A helical minibinder against a RatA family toxin

The binder covered a patch of a type II toxin-antitoxin system RatA family toxin from a Gammaproteobacteria bacterium. The patch consisted of a helical stretch, bearing leucines, a lysine and an asparagine, and neighbouring loops that offered aromatic rings and an arginine.

Target sequence: MEYFEKTINIDEPVENIYSVIANINHYPDFLPYCISTTIMSIDNDIITARINFDFYRMKISICTKNKNTKNESIQMKLIDGPFSKFNAVWLFSETTSSSTQIKYSMEFTVLNPLIALLIKKNINTFIEKFIEAFRRQIKSQRN

Starting binder, 83 residues: NEESARLRAELALALYDRAADLIIEIREIEEEHDPEDEEARRRIRRLERQVERLVSLADRVWNGEISDEGLQIIRRNLAEILQ

The two are predicted to dock like this:
Amino acid sequence: MEYFEKTINIDEPVENIYSVIANINHYPDFLPYCISTTIMSIDNDIITARINFDFYRMKISICTKNKNTKNESIQMKLIDGPFSKFNAVWLFSETTSSSTQIKYSMEFTVLNPLIALLIKKNINTFIEKFIEAFRRQIKSQRN
Amino acid sequence: NEESARLRAELALALYDRAADLIIEIREIEEEHDPEDEEARRRIRRLERQVERLVSLADRVWNGEISDEGLQIIRRNLAEILQ
């Protein structure tokens, strides 16, 4: 089982950050490796979605069930994908009216050993690209 | 037995690890070269064939399709296989 966590500070109100991260429909427009997304169902605060990646010549499809608490958290659990276990949590803490701390944590076990090794060898690069893409998108949607 | 299971896992992971490195190398070549670069395309095809060989063998080892005797042969020749 792999575990990853990262703490990020962004000089934006929590609303602006949360709205970008929670809006899975727009991920293919800006998120690296993301080819497409589909919202499969919405049941109150629980969203089921499929996210498709093209990651280092490998096509990866995951289906998650996300429990969203506005401006506070996004909790993601795997329904279907190349993992035997996957849980991820986004936590948002407003530090000032214009600044937010984001804590991201993820634990997972990958069924396919090749995919697991590709992730392990590239996790830092992937995270850096991921964070930068979110920063740019959040800034571009500033009100 | 437990020794054979450990050897199986170790050998399969070594084969997958090499394949993962080669996949990353293919990506690096694609990023550094024009898609029309004939030399780069030949290098990529060579690496792709190597990846296929390594993954095919790794899958067989991982899934228990290789005898204990076969595992010893792979172990003895691992450096050559990974080239």
């Amino acid at each position: 089982m792999e575990y990853f966590e990262k703490t990020i500070n962004i000089d934006e109100p929590v609303e602006n950050i949360y709205s970008v991260i929670a809006n899975i429909n727009h991920y293919p427009d800006f998120l690296p490796y993301c080819i497409s997304t589909t919202i499969m169902s919405i049941d109150n605060d629980i969203i089921t979605a499929r996210i498709n990646f093209d990651f280092y010549r490998m096509k990866i499809s995951i289906c998650t069930k996300n429990k969203n608490t506005k401006n506070e958290s996004i909790q993601m659990k795997l329904i279907d994908g190349p993992f035997s276990k996957f849980n991820a949590v986004w936590l948002f803490s407003e530090t000032t009216s214009s600044s937010t701390q984001i804590k991201y944590s993820m634990e997972f076990t990958v069924l396919n050993p090749l995919i697991a090794l590709l992730i392990k060898k590239n996790i830092n690069t992937f995270i850096e690209k991921f964070i930068e893409a979110f920063r740019r998108q959040i800034k571009s949607q500033r009100n | 037995n437990e020794e054979s299971a450990r050897l199986r896992a170790e050998l399969a992971l070594a084969l997958y690890d090499r394949a993962a490195d080669l996949i990353i190398e293919i990506r690096e070549i694609e990023e550094e070269h024009d898609p029309e670069d004939e030399e780069a395309r030949r290098r990529i095809r060579r690496l792709e064939r190597q990846v296929e060989r390594l993954v095919s063998l790794a899958d067989r080892v991982w899934n228990g399709e290789i005898s204990d005797e076969g595992l010893q042969i792979i172990r003895r020749n691992l450096a050559e296989i990974l080239q």

Every structure and outcome here came from a computed view of the interface, and none from a laboratory measurement. At each step a script made a few swaps in the best binder so far, the template, and the variant was compared with it.

Step 1 changed alanine 20 to glutamine, aspartate 21 to asparagine and isoleucine 24 to threonine, all on the binder's first helix. Ala20 and Ile24 had rested on the target's Leu118 and Lys121, Ile24 also on Asn122, and Asp21 had formed a salt bridge with Lys121. The variant was predicted to perform far worse than the template and could not be placed reliably. Losing a charge while crowding the snug alanine site may have been responsible.

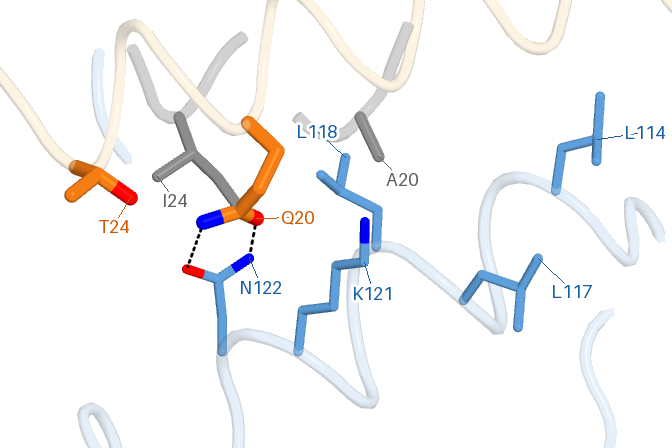
Alanine 20 to glutamine and isoleucine 24 to threonine near the target's Leu118, Lys121 and Asn122, with old side chains gray, new ones orange and target residues blue. In every panel, a dashed line is a polar contact in that particular model; the description keeps to bonds found in a majority of the models.

Step 2 swapped aspartate 17 to glutamine, isoleucine 26 to glutamate and, on the second helix, tryptophan 62 to valine. The old residues had, respectively, paired with the target's Lys121, grazed Arg57 and covered Pro113. The model suggested much lower affinity and found no convincing pose. Glutamine lacks the charge for a salt bridge and valine offers far less surface than tryptophan, so either could have contributed.

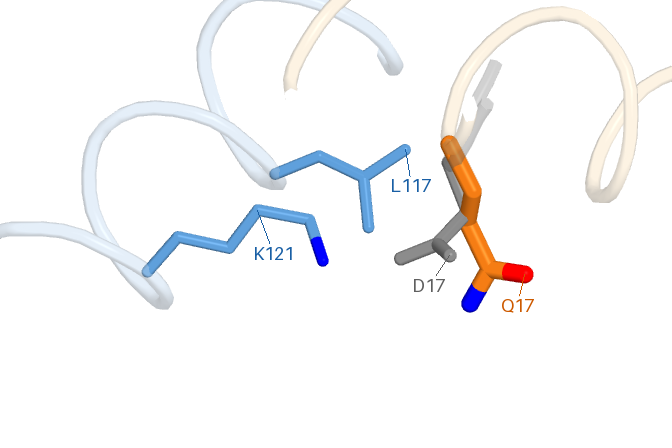
Aspartate 17 to glutamine beside the target's Leu117 and Lys121.

Step 3 took isoleucine 24 to serine, arginine 27 to leucine and valine 55 to tryptophan. Ile24 had lain on the target's Leu118, Lys121 and Asn122, Arg27 on Tyr56, and Val55 just within reach of Leu114. The predicted binding outlook was negative. In a shifted pose, Ser24 hydrogen-bonded to the target's Asn122, Leu27 met Tyr56, Asn122, Thr125 and Phe126, and Trp55 found Met58. The binder's Glu52 replaced Glu48 as the salt-bridge partner of Arg57, and Ile23 left Leu114. The new contacts apparently did not repay the displacement.

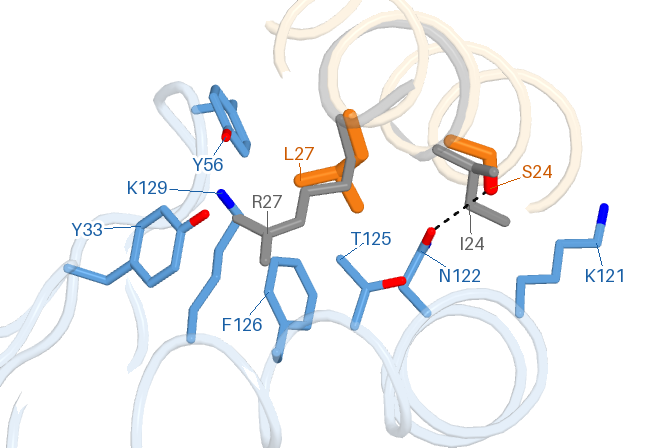
Arginine 27 to leucine and isoleucine 24 to serine near the target's Tyr56, Asn122 and Phe126, with the old binder laid onto the new pose.

Step 4 changed aspartate 17 to asparagine, isoleucine 26 to valine and valine 55 to asparagine. Asp17 had bridged to the target's Lys121, while Ile26 and Val55 had only brushed Arg57 and Leu114. This variant was expected to bind far more loosely, and its position was uncertain. Asparagine keeps aspartate's shape without its charge, which made the missing salt bridge a plausible cause.

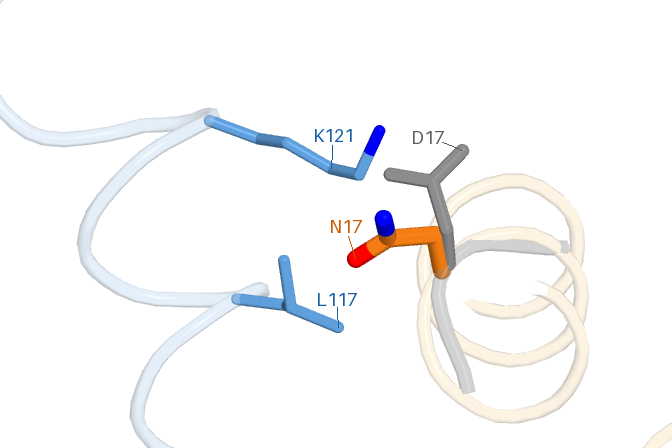
Aspartate 17 to asparagine by the target's Leu117 and Lys121, with the variant laid onto the earlier pose.

Step 5 swapped alanine 20 to valine, isoleucine 24 to glutamate and isoleucine 26 to phenylalanine. Ala20 and Ile24 had shared the target's Leu118 and Lys121, with Ile24 reaching Asn122, and Ile26 had skimmed Arg57. Against the target, the variant fell far behind the template in the prediction, with no dependable pose. Extra bulk at position 20 and a charge beside a leucine may both have hindered the helices from meeting.

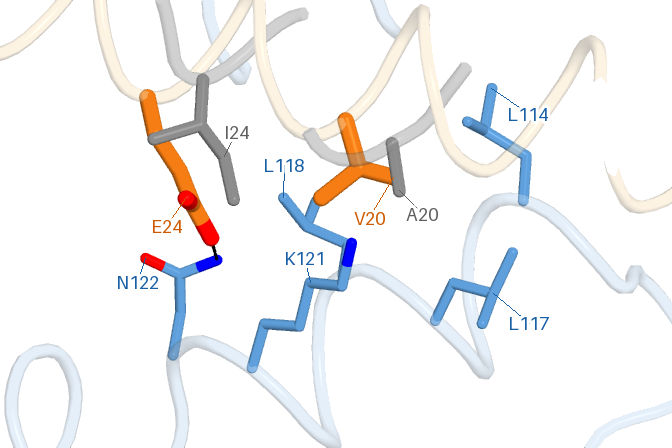
Alanine 20 to valine and isoleucine 24 to glutamate facing the target's Leu118, Lys121 and Asn122.

Step 6 took leucine 13 to lysine, isoleucine 24 to histidine and isoleucine 26 to proline. Leu13 had lightly touched the target's Pro113 and Leu117, and Ile26 its Arg57, while Ile24 had sat against Leu118, Lys121 and Asn122. Modelled affinity dropped sharply, and no clear complex emerged. Proline cannot donate a backbone hydrogen bond, so it may have distorted the binder's main contact helix.

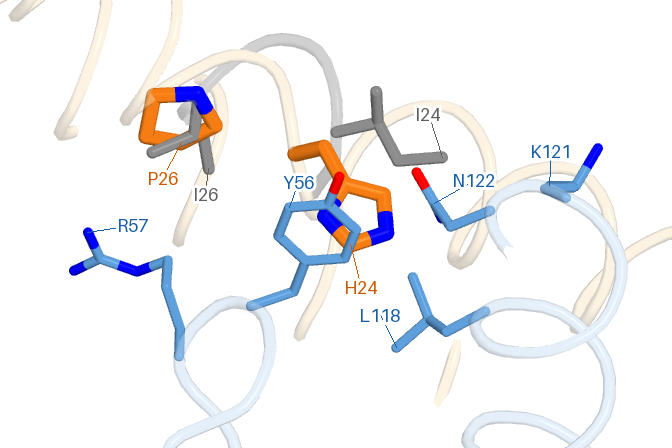
Isoleucine 24 to histidine and isoleucine 26 to proline near the target's Tyr56, Arg57 and Asn122, with the variant laid onto the earlier pose.

Step 7 changed tyrosine 16 to aspartate, aspartate 21 to glutamate and isoleucine 26 to aspartate. Tyr16 had covered the target's Pro113 and Leu114, Asp21 had paired with Lys121, and Ile26 had been at the edge of Arg57. The computed outlook for binding was strongly negative, without a trustworthy pose. A small acid was probably a poor substitute for a ring lying on nonpolar residues.

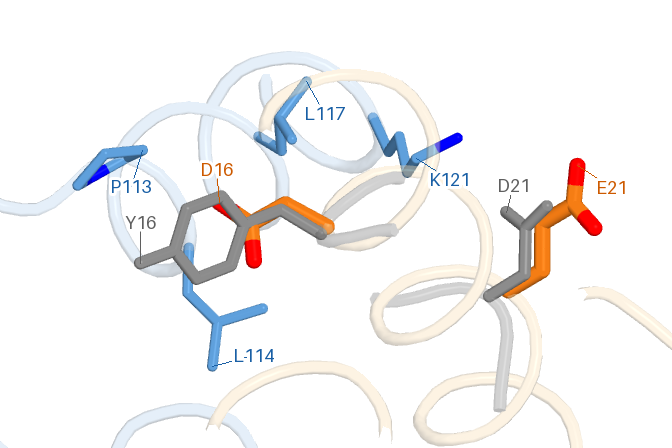
Tyrosine 16 to aspartate and aspartate 21 to glutamate by the target's Pro113, Leu114 and Lys121, with the variant laid onto the earlier pose.

Step 8 swapped alanine 19 to lysine, aspartate 21 to glutamate and arginine 27 to phenylalanine. These had, in order, grazed the target's Leu114, bridged to Lys121 and leaned on Tyr56. Much looser binding was predicted, and the binder had no settled placement. Glutamate preserved the charge, so the cause may have been its extra length, the lysine beside a leucine, or the rigid ring replacing a flexible arginine.

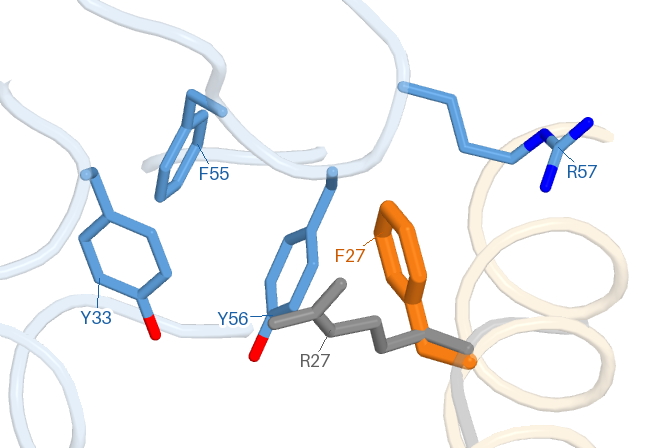
Arginine 27 to phenylalanine near the target's Tyr33, Tyr56 and Arg57, with the variant laid onto the earlier pose.

Step 9 took aspartate 17 to tyrosine, aspartate 21 to valine and glutamate 48 to glutamine. Both aspartates had formed salt bridges with the target's Lys121, and Glu48, on the second helix, had lain along Arg57 and paired with it. The variant was predicted to perform far below the template and was not docked with confidence. Neutralizing these acids probably cost it anchors on both the target's helix and its loop.

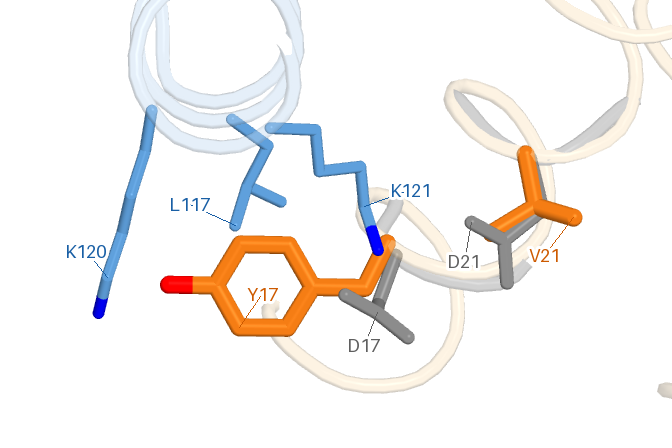
Aspartate 17 to tyrosine and aspartate 21 to valine around the target's Lys121, with the variant laid onto the earlier pose.

Step 10 changed isoleucine 24 to threonine, glutamate 30 to arginine and glutamate 48 to aspartate. Ile24 had contacted the target's Leu118, Lys121 and Asn122, and both glutamates had bridged to Arg57. The model suggested much higher affinity, and this variant became the template. Thr24 rested on the target's Asn122 and hydrogen-bonded to it, Arg30 lay on Tyr56, and Asp48 kept the Arg57 salt bridge while adding a hydrogen bond to Tyr56. The binder's Ala20 also reached Leu117, Ile23 met Arg57, and Arg27 hydrogen-bonded to Asn122. Shorter side chains at 24 and 48 may have allowed a closer fit, but no swap could be credited alone, and Thr24 had also been part of the loss in step 1.

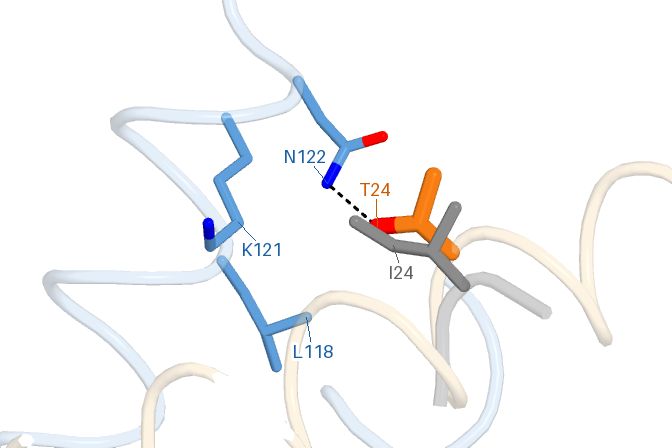
Isoleucine 24 to threonine beside the target's Leu118, Lys121 and Asn122.

Step 11 swapped tyrosine 16 to valine and aspartate 21 to glutamine, at sites that had covered the target's Pro113 and Leu114 and paired with Lys121. The predicted outlook was strongly negative. The pose moved, with Val16 on the target's Leu114, Leu117 and Leu118 and Gln21 hardly reaching Lys121. The binder's Leu13 settled on Pro113, Ala20 lost Leu117 and Leu118, and Ile23 traded Arg57 for Phe55 and Asn122. The ring and the charge had perhaps been holding the helix in register.

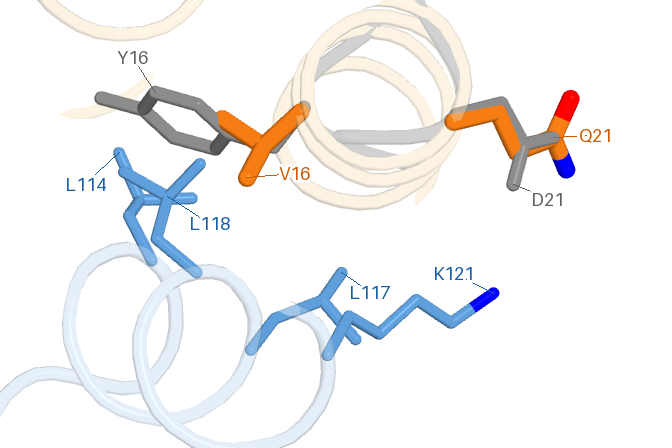
Tyrosine 16 to valine and aspartate 21 to glutamine near the target's Leu114, Leu118 and Lys121, with the old binder laid onto the new pose.

Step 12 took isoleucine 26 to leucine and glutamate 52 to aspartate. In the template, Ile26 had rested on the target's Tyr56, and Glu52 had made only glancing contact with Arg57. The variant was expected to bind more tightly, and both swaps were carried into the new template. Leu26 stayed on Tyr56, while Asp52 formed a salt bridge with Arg57. The shorter acid seemed better positioned, though leucine's greater liking for helices may also have helped.

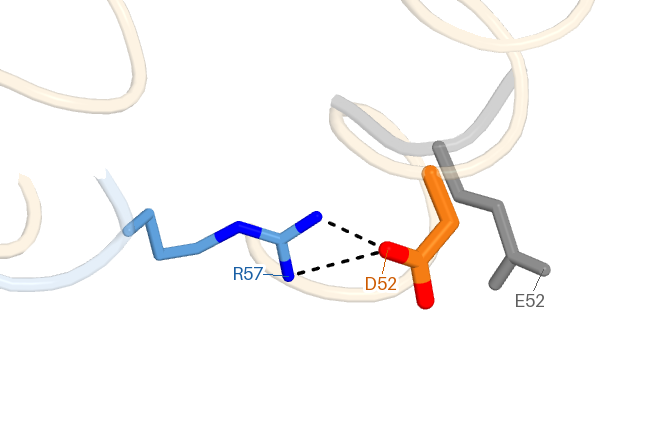
Glutamate 52 to aspartate beside the target's Arg57.

Step 13 changed arginine 30 to isoleucine, glutamate 31 to phenylalanine and aspartate 52 to serine. Arg30 had lain on the target's Tyr56, Glu31 had rested on and hydrogen-bonded to Tyr33 while pairing with Lys129, and Asp52 had bridged to Arg57. The variant performed worse than the template in the prediction. Ile30 still touched Tyr56, but Phe31 made no lasting contact, Ser52 offered Arg57 only a hydrogen bond, and the binder's Arg27 left Tyr56. The lost charge pairs were a likely cause.

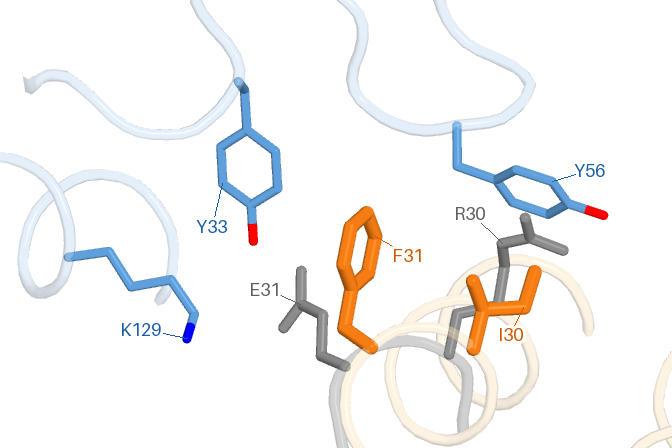
Glutamate 31 to phenylalanine and arginine 30 to isoleucine near the target's Tyr33, Tyr56 and Lys129.

Step 14 swapped alanine 20 to valine, leucine 26 to phenylalanine and aspartate 48 to asparagine. Ala20 had nestled among the target's Leu117, Leu118 and Lys121, Leu26 had touched Tyr56, and Asp48 had bonded to Tyr56 and Arg57. The model put affinity far lower than before. Val20 kept the same neighbours and Phe26 added Arg57, but Asn48 made just a hydrogen bond to Arg57, and the binder's Ile23 lost Leu114 and Leu118. The bulkier residues may have propped the interface open as a salt bridge disappeared.

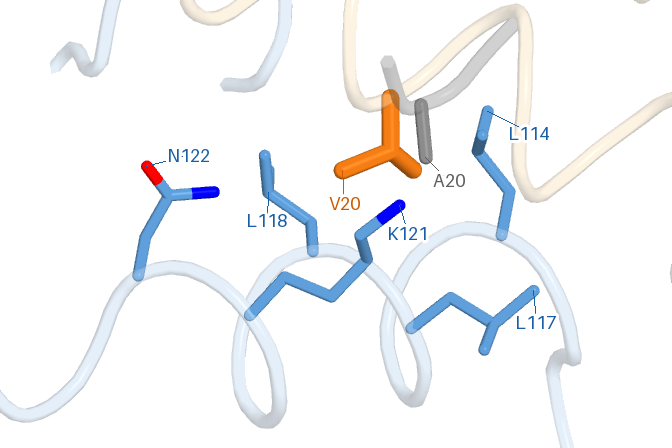
Alanine 20 to valine among the target's Leu117, Leu118 and Lys121.

Step 15 took tyrosine 16 to leucine and isoleucine 23 to aspartate. Tyr16 had lain over the target's Pro113 and Leu114, and Ile23 against Arg57, Leu114 and Leu118. The computed binding outlook was very poor, and no credible pose remained. Even with an arginine nearby, burying a charge against leucines was probably costly.

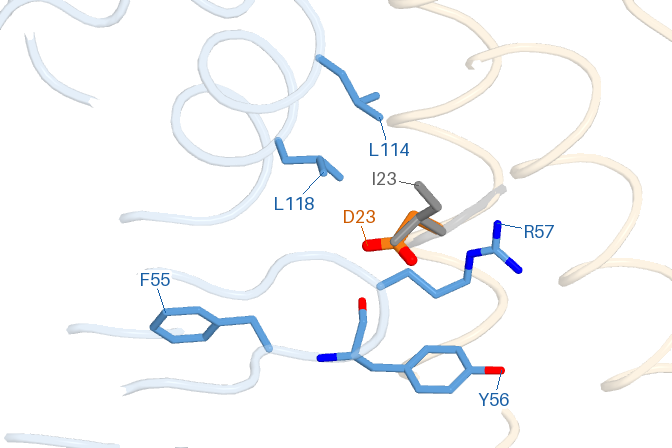
Isoleucine 23 to aspartate near the target's Arg57, Leu114 and Leu118, with the variant laid onto the earlier pose.

Step 16 changed isoleucine 23 to glutamine and threonine 24 to tyrosine. Ile23 had spanned the target's Arg57, Leu114 and Leu118, and Thr24 had fitted against Asn122 with a hydrogen bond. Binding was predicted to be far looser, with the placement left unresolved. A polar group in the nonpolar centre and a large ring in a tight spot were both plausible causes.

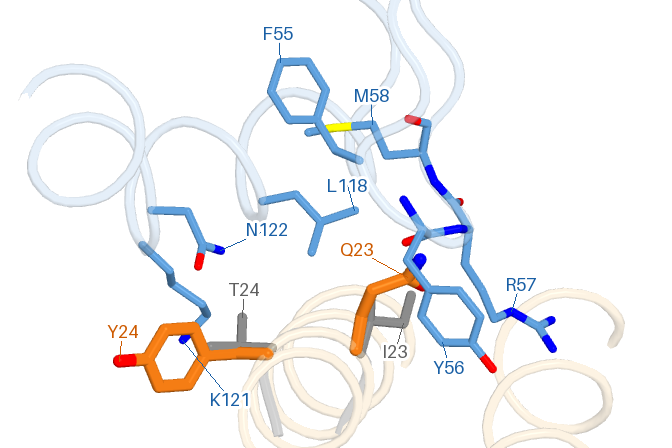
Isoleucine 23 to glutamine and threonine 24 to tyrosine by the target's Arg57, Leu118 and Asn122, with the variant laid onto the earlier pose.

Step 17 swapped tyrosine 16 to histidine and aspartate 48 to glutamate. Tyr16 had covered the target's Pro113 and Leu114, and Asp48 had held Tyr56 and Arg57. The variant was predicted to fare far worse than the template and lacked a reliable pose. Histidine's smaller, more polar ring may have covered the patch poorly. Glu48 had paired with Arg57 in the starting binder, but might have been too long for the revised interface.

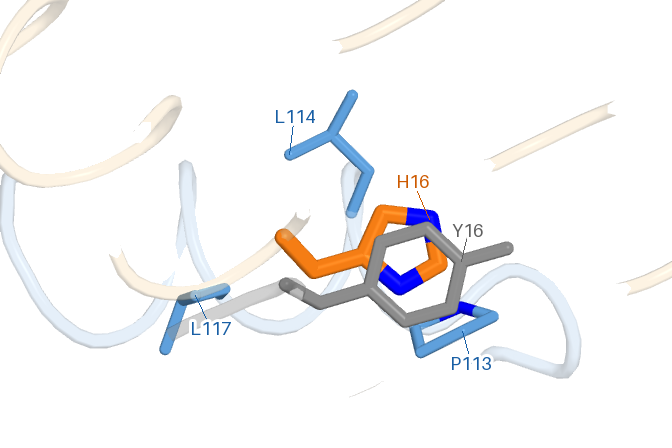
Tyrosine 16 to histidine over the target's Pro113, Leu114 and Leu117.

Step 18 took arginine 27 to tyrosine, valine 51 to tryptophan and aspartate 52 to tryptophan. Arg27 had lain against the target's Tyr33, Tyr56 and Phe126 and hydrogen-bonded to Asn122, while Val51 had touched Arg57 and Asp52 had paired with it. Modelled affinity fell steeply. Tyr27 reached only Tyr56 and Arg57, Trp51 stayed on Arg57, and Trp52 scarcely met it. The binder's Ile23 moved from Leu114 and Leu118 to Tyr56, and Glu31 lost its hydrogen bond to Tyr33. The large rings probably pushed the binder away from the leucines.

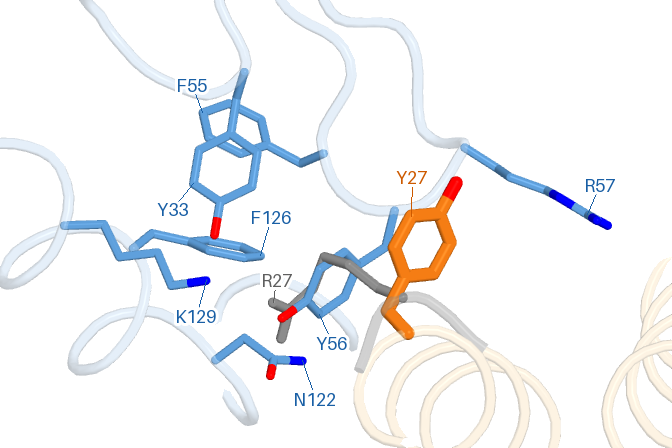
Arginine 27 to tyrosine among the target's Tyr33, Tyr56, Arg57 and Phe126.

The best design overall came from step 12 and carried Thr24, Leu26, Arg30, Asp48 and Asp52. It had a confidently modelled interface and was predicted to bind far better than the starting binder.

Final sequence: NEESARLRAELALALYDRAADLITELREIREEHDPEDEEARRRIRRLDRQVDRLVSLADRVWNGEISDEGLQIIRRNLAEILQ

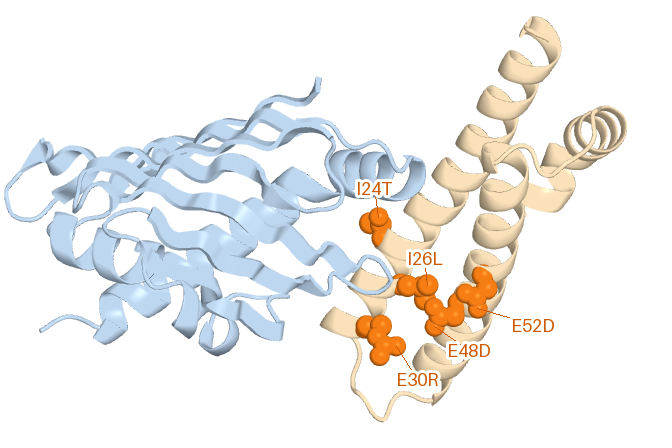
The whole final complex, with the target pale blue, the binder pale orange and side chains that differ from the start as orange spheres.

Since swaps always came in groups, the preferences at single positions remained inferences. Along the target's helix, the predictions favored a nonpolar centre: the binder's Tyr16 and Trp62 over Pro113, a small Ala20 against Leu117 and Leu118, and Ile23 on Leu114 and Leu118. Beside that centre they favored the acids Asp17 and Asp21 for the target's Lys121, and a compact hydrogen-bonding Thr24 for Asn122.

Toward the loops, they favored the binder's Leu26 and Arg30 on Tyr56, a long, flexible Arg27 reaching the aromatic rings and Asn122, Glu31 for Tyr33 and Lys129, and short acids at 48 and 52 for Arg57. The changes they suggested avoiding were neutralizing those acids, replacing Tyr16, making position 23 polar, adding bulk at 20 or 24, putting a ring at 27, and placing proline within the first helix.